# Nanobody recognition of an FMN reductase

The target was an FMN reductase from Actinomycetes.

Target sequence: MKLAVVSAGLSLPSSTRLLADRLTSALVDRVPEVEVEVIELRDLAVDIANNLVTGFPASRLRAAIDAVTSADGLVAVSPIFTASYSGLFKSFFDVIDHDALAGKPVLIAATGGTARHSLALEHALRPMFAYLRAIVAPTAVYAASEDWGAEGLSERIERAASELAGLMGKEQPVRAQVDEVVPFEQQLAALRP

Starting nanobody, numbered sequentially and not by an antibody scheme: EVQLVESGGGLVQPGRSLTLSCAASGFTVSDYWVGWYRQAPGKQRELVAAIKNGGTVRIDSVRGRFTISRDNAKNSIYLQMNSLRPEDTALYYCARIELLLLLGSENDYWGQGTQVTVSS

The predicted pose of the binder on its target:
């Protein structure tokens, strides 16, 4: 079984990539022998822009599109810029054939500086994938800066991962875990230069 | 004591293949994220591929060329690298990691690294 994970984060490290990593780990725990391909859109930004104006993807972008369209499930994570998905996130999906994601199980997620923008998942990301006729998991995951230290983010990640695994036709029982809410600064402090 | 010992690096021509091996001791490789990271001169260390519970993760730039595998009986992981390119030149580390992409956790354990050089 194949899972594609698309992250539109721009920095290294980024909170968008942290969320993508957490969702990936939760899915690997649930989908036996899953093969995950992680796609960093920042590395494709120039190729995406060129495709939009020429109509032709360069080989690296074509490979990324093929990974997404051939996957059994998709995790799509965007930072919220200007109250919506990022322009890079949207532009990547704009170069994919409209029929290519039909019926594909999708988990949507987003990051931002404030909880005020959490509805971008329901007003921007979900309608986009609904237009593409994807099967979007009911639970979308938003992480504001304050959410990383708050209860409930881990529970929402686990719920969304369980939903996507079920849509992919595979799920193993999740063992009870003592998952403490880990503050965002502690998760980032685990990074070493 | 957790130890990770890499082997199999070397000088190879572009388009050729190489297999890296990592022998682990002090833990069971199937119970943790274990994988390969690489660092080219002047670059940050980056994930190449990792494995846990039979699930695998790899970066898109090695799609179709690199395959990670595990042998539980030997408590070892392997990286099969095909169609090698000059940009694959780096020091390759075997690691047991807590977070795939957010390096530097105190629970991360690293091998010494094995050099892979791809040049004519």
């Amino acid at each position: 079984m194949k899972l594609a994970v698309v992250s539109a984060g721009l920095s290294l490290p980024s909170s968008t990539r942290l969320l993508a990593d957490r969702l990936t780990s939760a899915l690997v725990d649930r989908v036996p022998e899953v093969e995950v391909e992680v796609i960093e859109l920042r590395d494709l930004a120039v190729d995406i822009a060129n495709n939009l104006v020429t109509g032709f993807p360069a080989s690296r972008l074509r490979a990324a599109i093929d990974a997404v369209t051939s996957a059994d499930g998709l995790v799509a994570v965007s930072p919220i810029f200007t109250a919506s998905y990022s322009g890079l996130f949207k532009s990547f999906f704009d170069v994919i054939d409209h029929d290519a994601l039909a019926g594909k199980p999708v988990l949507i997620a987003a990051t931002g500086g404030t909880a005020r923008h959490s509805l971008a998942l329901e007003h921007a990301l979900r309608p986009m994938f609904a237009y593409l006729r994807a099967i979007v998991a009911p639970t979308a995951v938003y992480a504001a800066s304050e959410d990383w230290g708050a209860e409930g983010l881990s529970e929402r990640i686990e719920r969304a991962a369980s939903e996507l695994a079920g849509l992919m036709g595979k799920e193993q029982p999740v063992r009870a875990q003592v998952d403490e809410v880990v503050p965002f600064e502690q998760q980032l402090a685990a990074l070493r230069p | 004591e957790v130890q990770l010992v890499e082997s199999g690096g070397g000088l190879v021509q572009p388009g050729r293949s190489l297999t890296l091996s990592c022998a682990a001791s002090g833990f069971t490789v199937s119970d943790y994220w274990v994988g390969w990271y690489r660092q080219a001169p002047g670059k940050q260390r980056e994930l190449v591929a990792a494995i846990k519970n039979g699930g695998t993760v790899r970066i898109d730039s090695v799609r179709g060329r690199f395959t990670i595998s595990r042998d539980n009986a030997k408590n070892s992981i392997y990286l099969q690298m095909n169609s090698l390119r000059p940009e694959d030149t780096a020091l390759y580390y075997c690691a047991r990691i807590e977070l795939l992409l957010l390096l530097g956790s105190e629970n991360d354990y690293w091998g010494q690294g094995t050099q892979v050089t791809v040049s004519s």

All structures and effects described here were predicted by computation, and none was measured in the laboratory.

## The CDR2 strand and the loops around it

The first trial was Thr56Ile, in the nanobody's CDR2, where Thr56 formed main-chain hydrogen bonds with target Val34 and Val36. The swap was predicted to impair binding, so the starting design remained the incumbent, the best design so far. The variant could not be placed reliably on the target. Isoleucine keeps threonine's branching but is larger and has no hydroxyl, which suggested that size or polarity mattered even at a backbone contact.

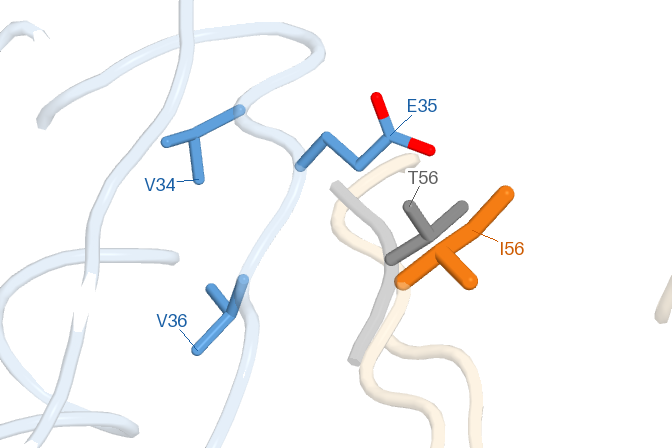
Thr56Ile beside target Val34, Glu35 and Val36, with the old side chain in gray, the new one in orange and target residues in blue. The close-ups each come from a single predicted structure, whose polar contacts are dashed; only those that persist from model to model count as bonds in the text.

Trp33Val replaced a CDR1 ring that rested against Ser25 and Val28 on a target helix. It was expected to reduce affinity, and no dependable model of the complex emerged. Valine is hydrophobic too, but was probably too short to cover the surface that the indole had reached.

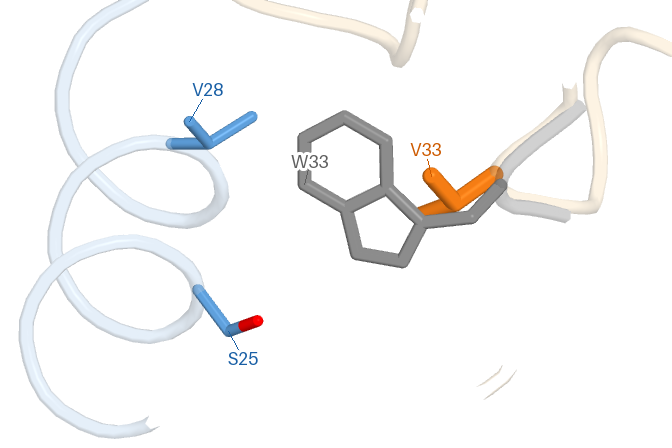
Trp33Val near target Ser25 and Val28, with the variant overlaid on the earlier design's pose.

The next trial, Val57Met + Gly104Trp, altered a CDR2 valine lying against target Val36 and a CDR3 glycine whose backbone bonded to that of target Ala190. The pair was predicted to impair binding. Its docking was uncertain, and this trial alone could not assign the loss to either swap.

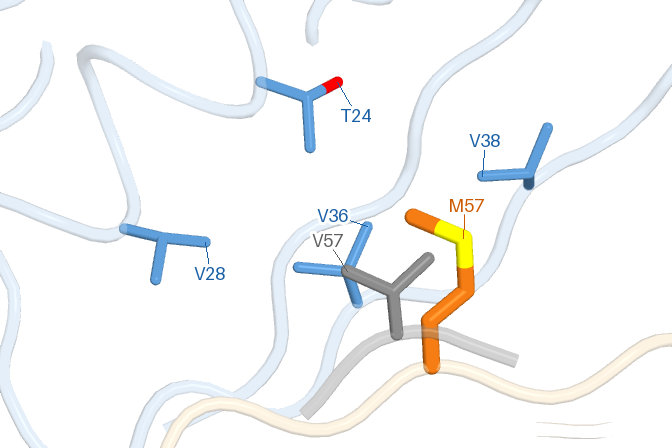
Val57Met in the double variant, with target Thr24, Val28, Val36 and Val38.

Val57Met was then made alone, again changing the side chain against target Val36. Reduced affinity was expected, with no well-defined binding position, so the methionine could have accounted for the preceding loss. A compact, β-branched valine suits an extended strand and probably fitted here better than a long, flexible chain.

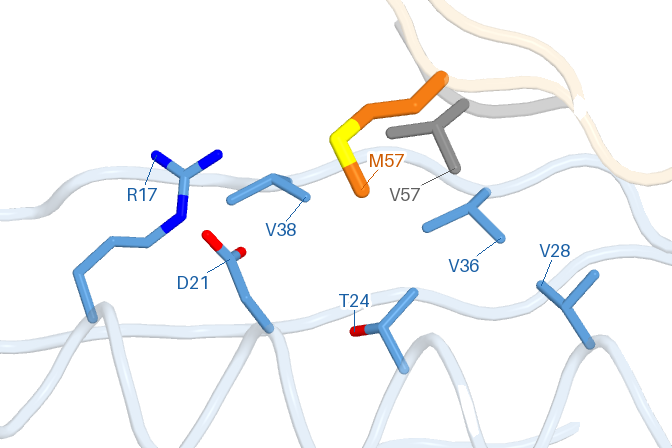
Val57Met alone, with target residues including Thr24, Val28, Val36 and Val38.

Gly55Asp + Ser105Thr changed two lightly engaged residues: Gly55 grazed target Val28, Glu33 and Val34, and Ser105 brushed target Ala190. Together the swaps were predicted to impair binding, and the new contacts could not be established. Aspartate may have been crowded, or repelled by target Glu33, although its effect was not separated from that of the threonine.

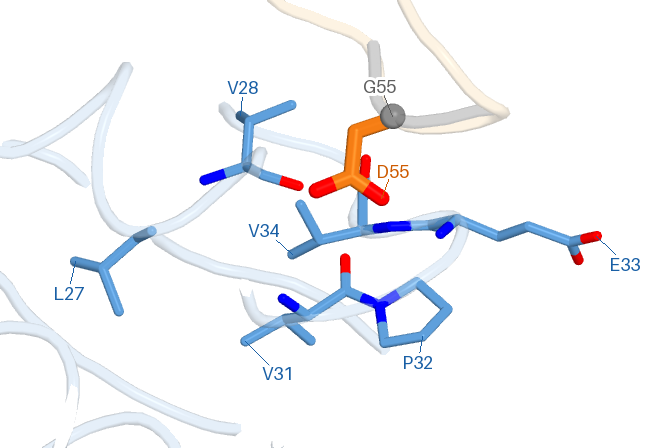
Gly55Asp near target Val28, Glu33 and Val34, with the variant overlaid on the earlier design's pose.

Thr56Leu + Glu106Asp revisited the threonine paired with target Val34 and Val36 and shortened a CDR3 glutamate that had no lasting target contact. The combination was expected to reduce affinity, leaving the starting design as the incumbent. No trustworthy complex was obtained. The result agreed with Thr56Ile in disfavoring a larger hydrophobic residue at position 56, though Asp106 may have contributed.

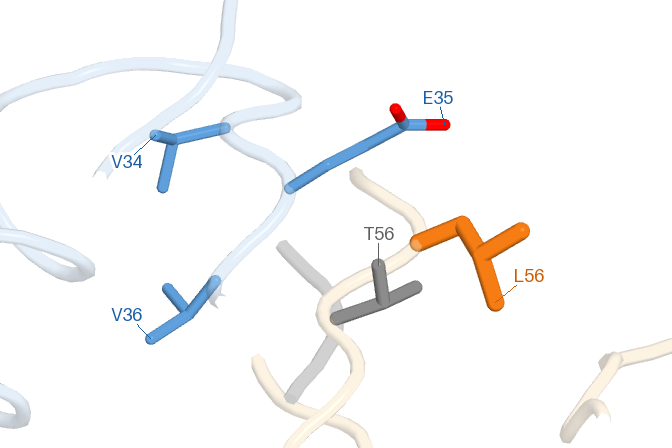
Thr56Leu beside target Val34, Glu35 and Val36.

## CDR3 and CDR1 along the target helix

Gly104Trp by itself replaced the glycine that shared a main-chain hydrogen bond with Ala190, near the target's C-terminus. The swap was predicted to improve binding, and the variant became the incumbent. Trp104 lost that bond and found no persistent partner on the target. Elsewhere, binder Leu100 settled against target Asp21 and Thr24, and binder Arg63 gained a hydrogen bond to the backbone of target Ala63. The benefit therefore seemed indirect, perhaps arising from a change in the shape of CDR3.

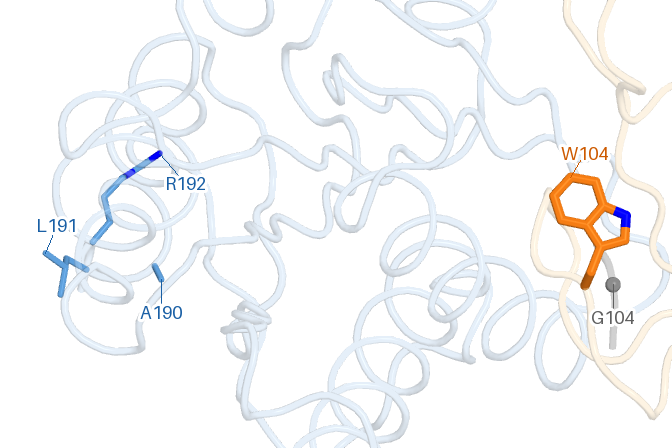
Gly104Trp with target Ala190, Leu191 and Arg192.

Ile97Ala + Leu100Ile followed in CDR3, where Ile97 made no consistent contact with the target and Leu100 lay against target Asp21 and Thr24. Enhanced affinity was expected, and both swaps were carried forward. Ala97 also stayed out of the interface, while Ile100 kept the packing and added a hydrogen bond from its backbone to Asp21. β-Branching may have steadied the main chain facing that carboxylate. However, Leu100 had made such a bond in the starting design, and Ala97 could have helped from within the nanobody.

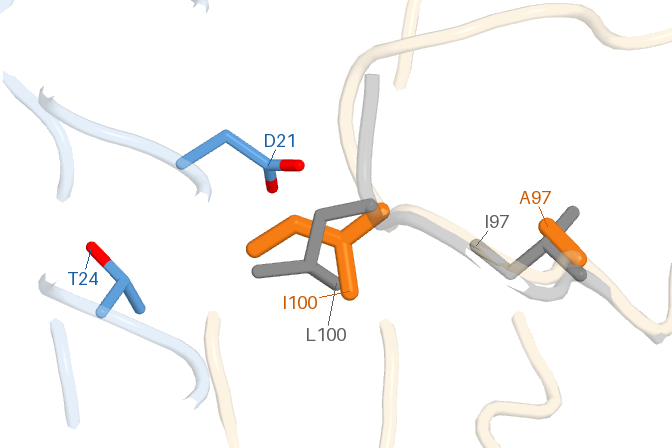
Ile97Ala + Leu100Ile with target Asp21 and Thr24, the old binder overlaid on the new pose.

Next came Trp33Phe + Leu99Asn. In the incumbent, Trp33 covered target Ser25 and Val28 and also hydrogen-bonded to Ser25, while Leu99 leaned on target Asp21. Predicted binding was essentially unchanged, and neither swap was kept. Phe33 preserved the packing without the hydrogen bond, Asn99 only skimmed target Leu18 and Asp21, and binder Val57 gained contact with target Thr24. Set beside Trp33Val, this suggested that a broad ring mattered more at position 33 than the hydrogen bond, although the two swaps might have offset each other.

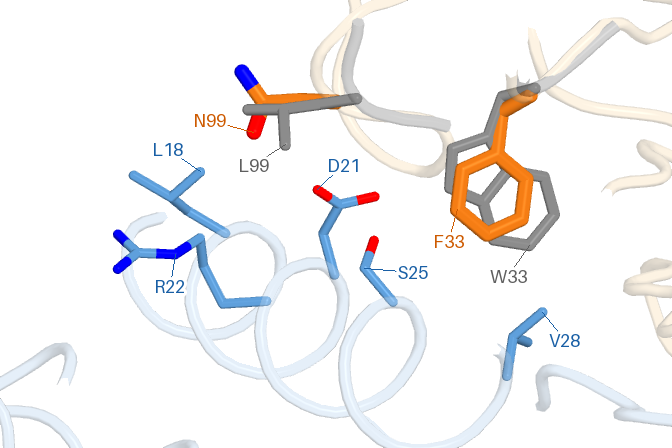
Trp33Phe + Leu99Asn with target Leu18, Asp21, Arg22, Ser25 and Val28.

Ile100Leu + Leu102Lys exchanged the isoleucine on target Asp21 and Thr24, along with a leucine in glancing contact with target Leu18. This pair was predicted to impair binding and was dropped. Leu100 retained the packing but lost the backbone bond to Asp21, and Lys102 had no stable contact with the target. Either the missing bond or a charge introduced near hydrophobic Leu18 could have been responsible.

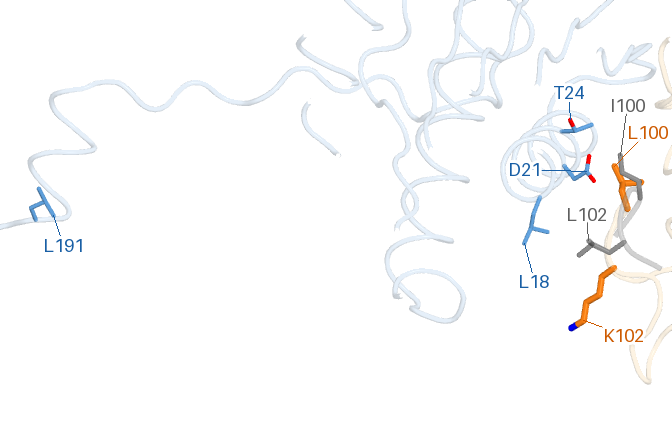
Ile100Leu + Leu102Lys with target Leu18, Asp21, Thr24 and Leu191.

## CDR2 at the helix end and adjoining loop

Lys52Tyr replaced the CDR2 lysine that formed a salt bridge with target Asp29. It was expected to reduce affinity greatly, and the variant had no convincing placement on the target. A neutral aromatic ring cannot supply the charge pair, which was the likely cause, though its bulk could also have interfered.

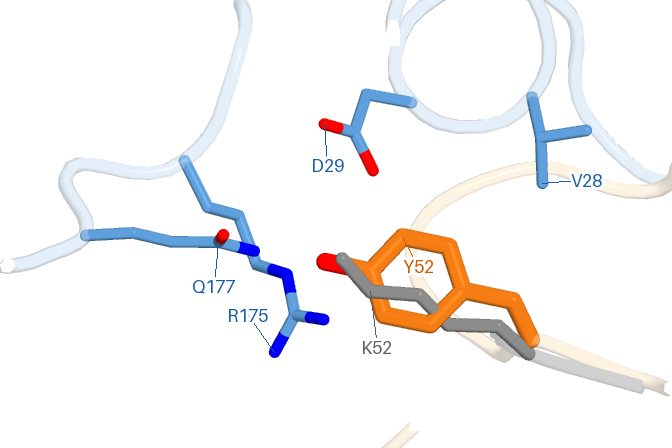
Lys52Tyr with target Val28, Asp29, Arg175 and Gln177, the variant overlaid on the earlier design's pose.

Lys52Thr put a small polar residue in place of the same partner of target Asp29. Severely impaired binding was predicted, again without a reliable complex. Since large and small neutral residues fared alike, bulk alone was an unlikely explanation. The position appeared to need lysine's positive charge, its reach, or both.

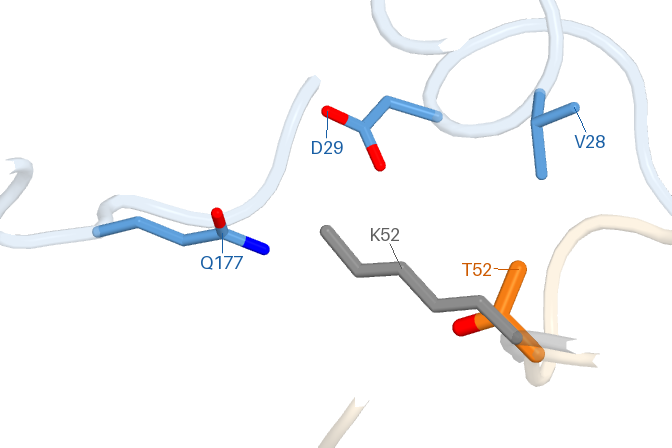
Lys52Thr with target Val28, Asp29 and Gln177, the variant overlaid on the earlier design's pose.

Gly55Asn + Val57Gly added a side chain where glycine skirted target Val28, Glu33 and Val34, and removed the one resting on target Val36. A large reduction in affinity was expected, and the binding geometry was unresolved. Glycine at position 57 would give up packing and might loosen the strand between binder Thr56 and Arg58, both bonded to the target's backbone. Asn55 may also have crowded the turn, and the two effects could not be separated.

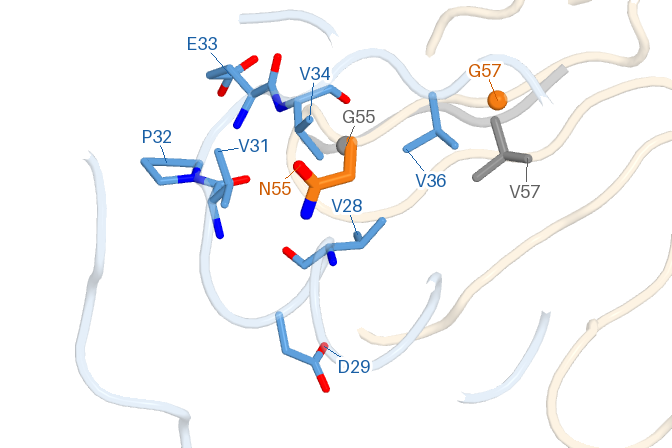
Gly55Asn + Val57Gly near target Val28, Glu33, Val34 and Val36, the variant overlaid on the earlier design's pose.

Gly55Ala added only a methyl group at that light contact with target Val28, Glu33 and Val34. It was predicted to leave binding about the same, and the incumbent stood. Ala55 touched those residues just as faintly, while binder Trp33 lost its hydrogen bond and packing with target Ser25. Glycine thus seemed replaceable by something small, and the Ser25 contacts appeared to be of secondary importance.

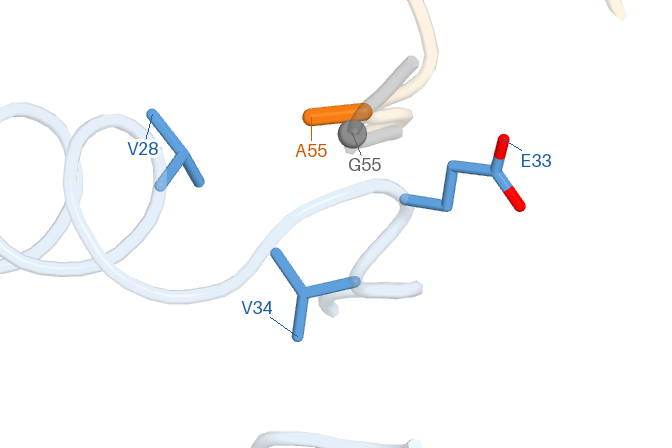
Gly55Ala beside target Val28, Glu33 and Val34.

## The CDR3 tip and the target's C-terminal segment

Leu102Ile + Trp104Gly altered the leucine that grazed target Leu18 and restored glycine where tryptophan had no regular target contact. The pair was expected to enhance affinity and gave a new incumbent. Ile102 nestled against target Arg17, Leu18 and Leu191 and bonded through its backbone to Asp21, whereas Gly104 merely brushed target Ala190. These contacts, and the earlier advantage of tryptophan over glycine, pointed toward Ile102. It was never tested alone, however, and the two swaps may have worked together.

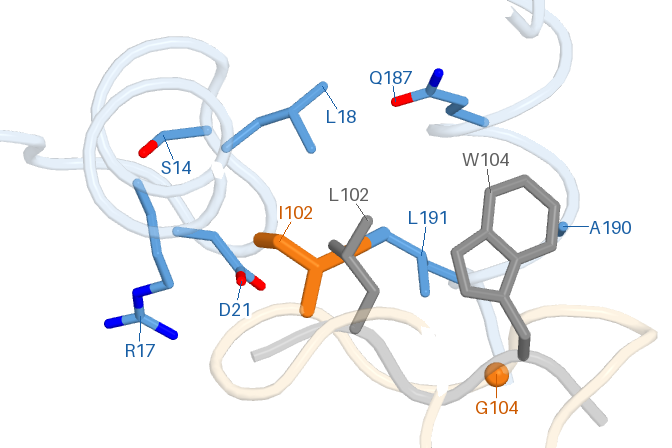
Leu102Ile + Trp104Gly with target residues including Arg17, Leu18, Asp21, Ala190 and Leu191.

Leu103Ile changed the neighboring residue, which had only marginal contact with target Ala190 and Leu191. Improved binding was predicted, and the swap was retained. Ile103 made no sustained contact with the target, so the contacts did not explain the gain. An effect on loop conformation was one possibility.

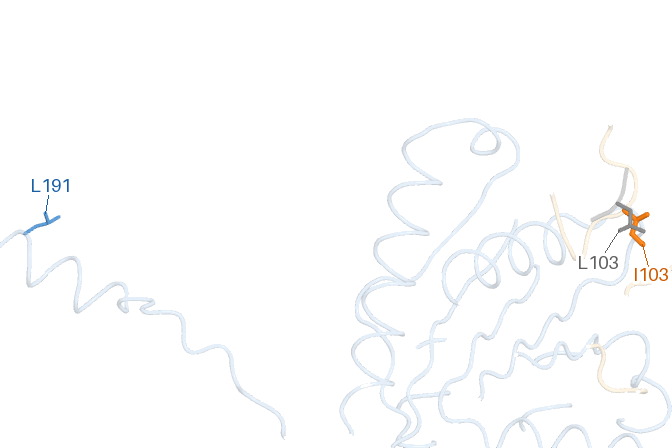
Leu103Ile with target Leu191.

## The interface as a whole

The best design carried Ile97Ala + Leu100Ile + Leu102Ile + Leu103Ile, with position 104 back at glycine. Its interface was modelled with confidence, and it was predicted to bind far better than the starting nanobody.

Final sequence: EVQLVESGGGLVQPGRSLTLSCAASGFTVSDYWVGWYRQAPGKQRELVAAIKNGGTVRIDSVRGRFTISRDNAKNSIYLQMNSLRPEDTALYYCARAELILIIGSENDYWGQGTQVTVSS

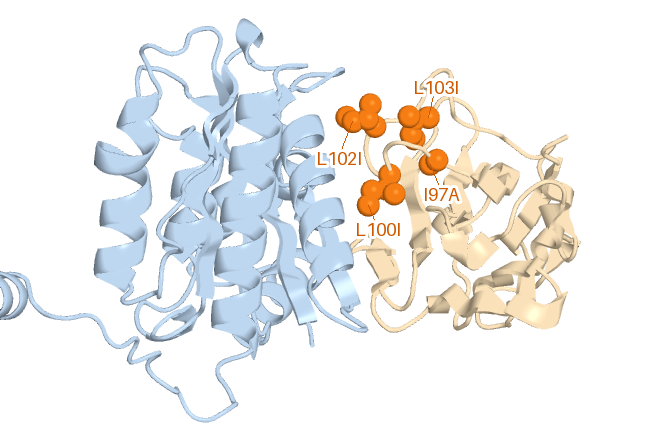
The final complex, with the target in pale blue, the binder in pale orange and side chains that differ from the start as orange spheres.

The predictions favored a binder that paired with the target's strand edge while covering the adjacent helix. Binder Thr56, Arg58 and Asp60 bonded backbone to backbone along target Val34, Val36 and Val38. Salt bridges joined binder Arg58 and Arg63 to target Glu37, and binder Asp60 to target Arg60, although no trial tested them. Threonine was preferred at position 56 and valine at 57, with glycine or alanine at 55.

On the helix, the predictions favored a long, positive side chain at binder position 52 opposite target Asp29, and an aromatic ring at 33 over target Val28. Hydrophobic CDR3 residues 99 to 102 covered the target surface from Arg17 to Thr24, with the backbone of 100 to 102 hydrogen-bonded to target Asp21. Isoleucine at 100, 102 and 103, alongside alanine at 97, was the best combination tried, and close contact with the target's C-terminal segment appeared dispensable.

The clearest single change to avoid was loss of Lys52. The predictions also disfavored shrinking residue 33 to valine, placing a larger hydrophobic residue at 56, and lengthening 57 to methionine. On the evidence of paired swaps only, they argued against aspartate or asparagine at 55, glycine at 57 and lysine at 102.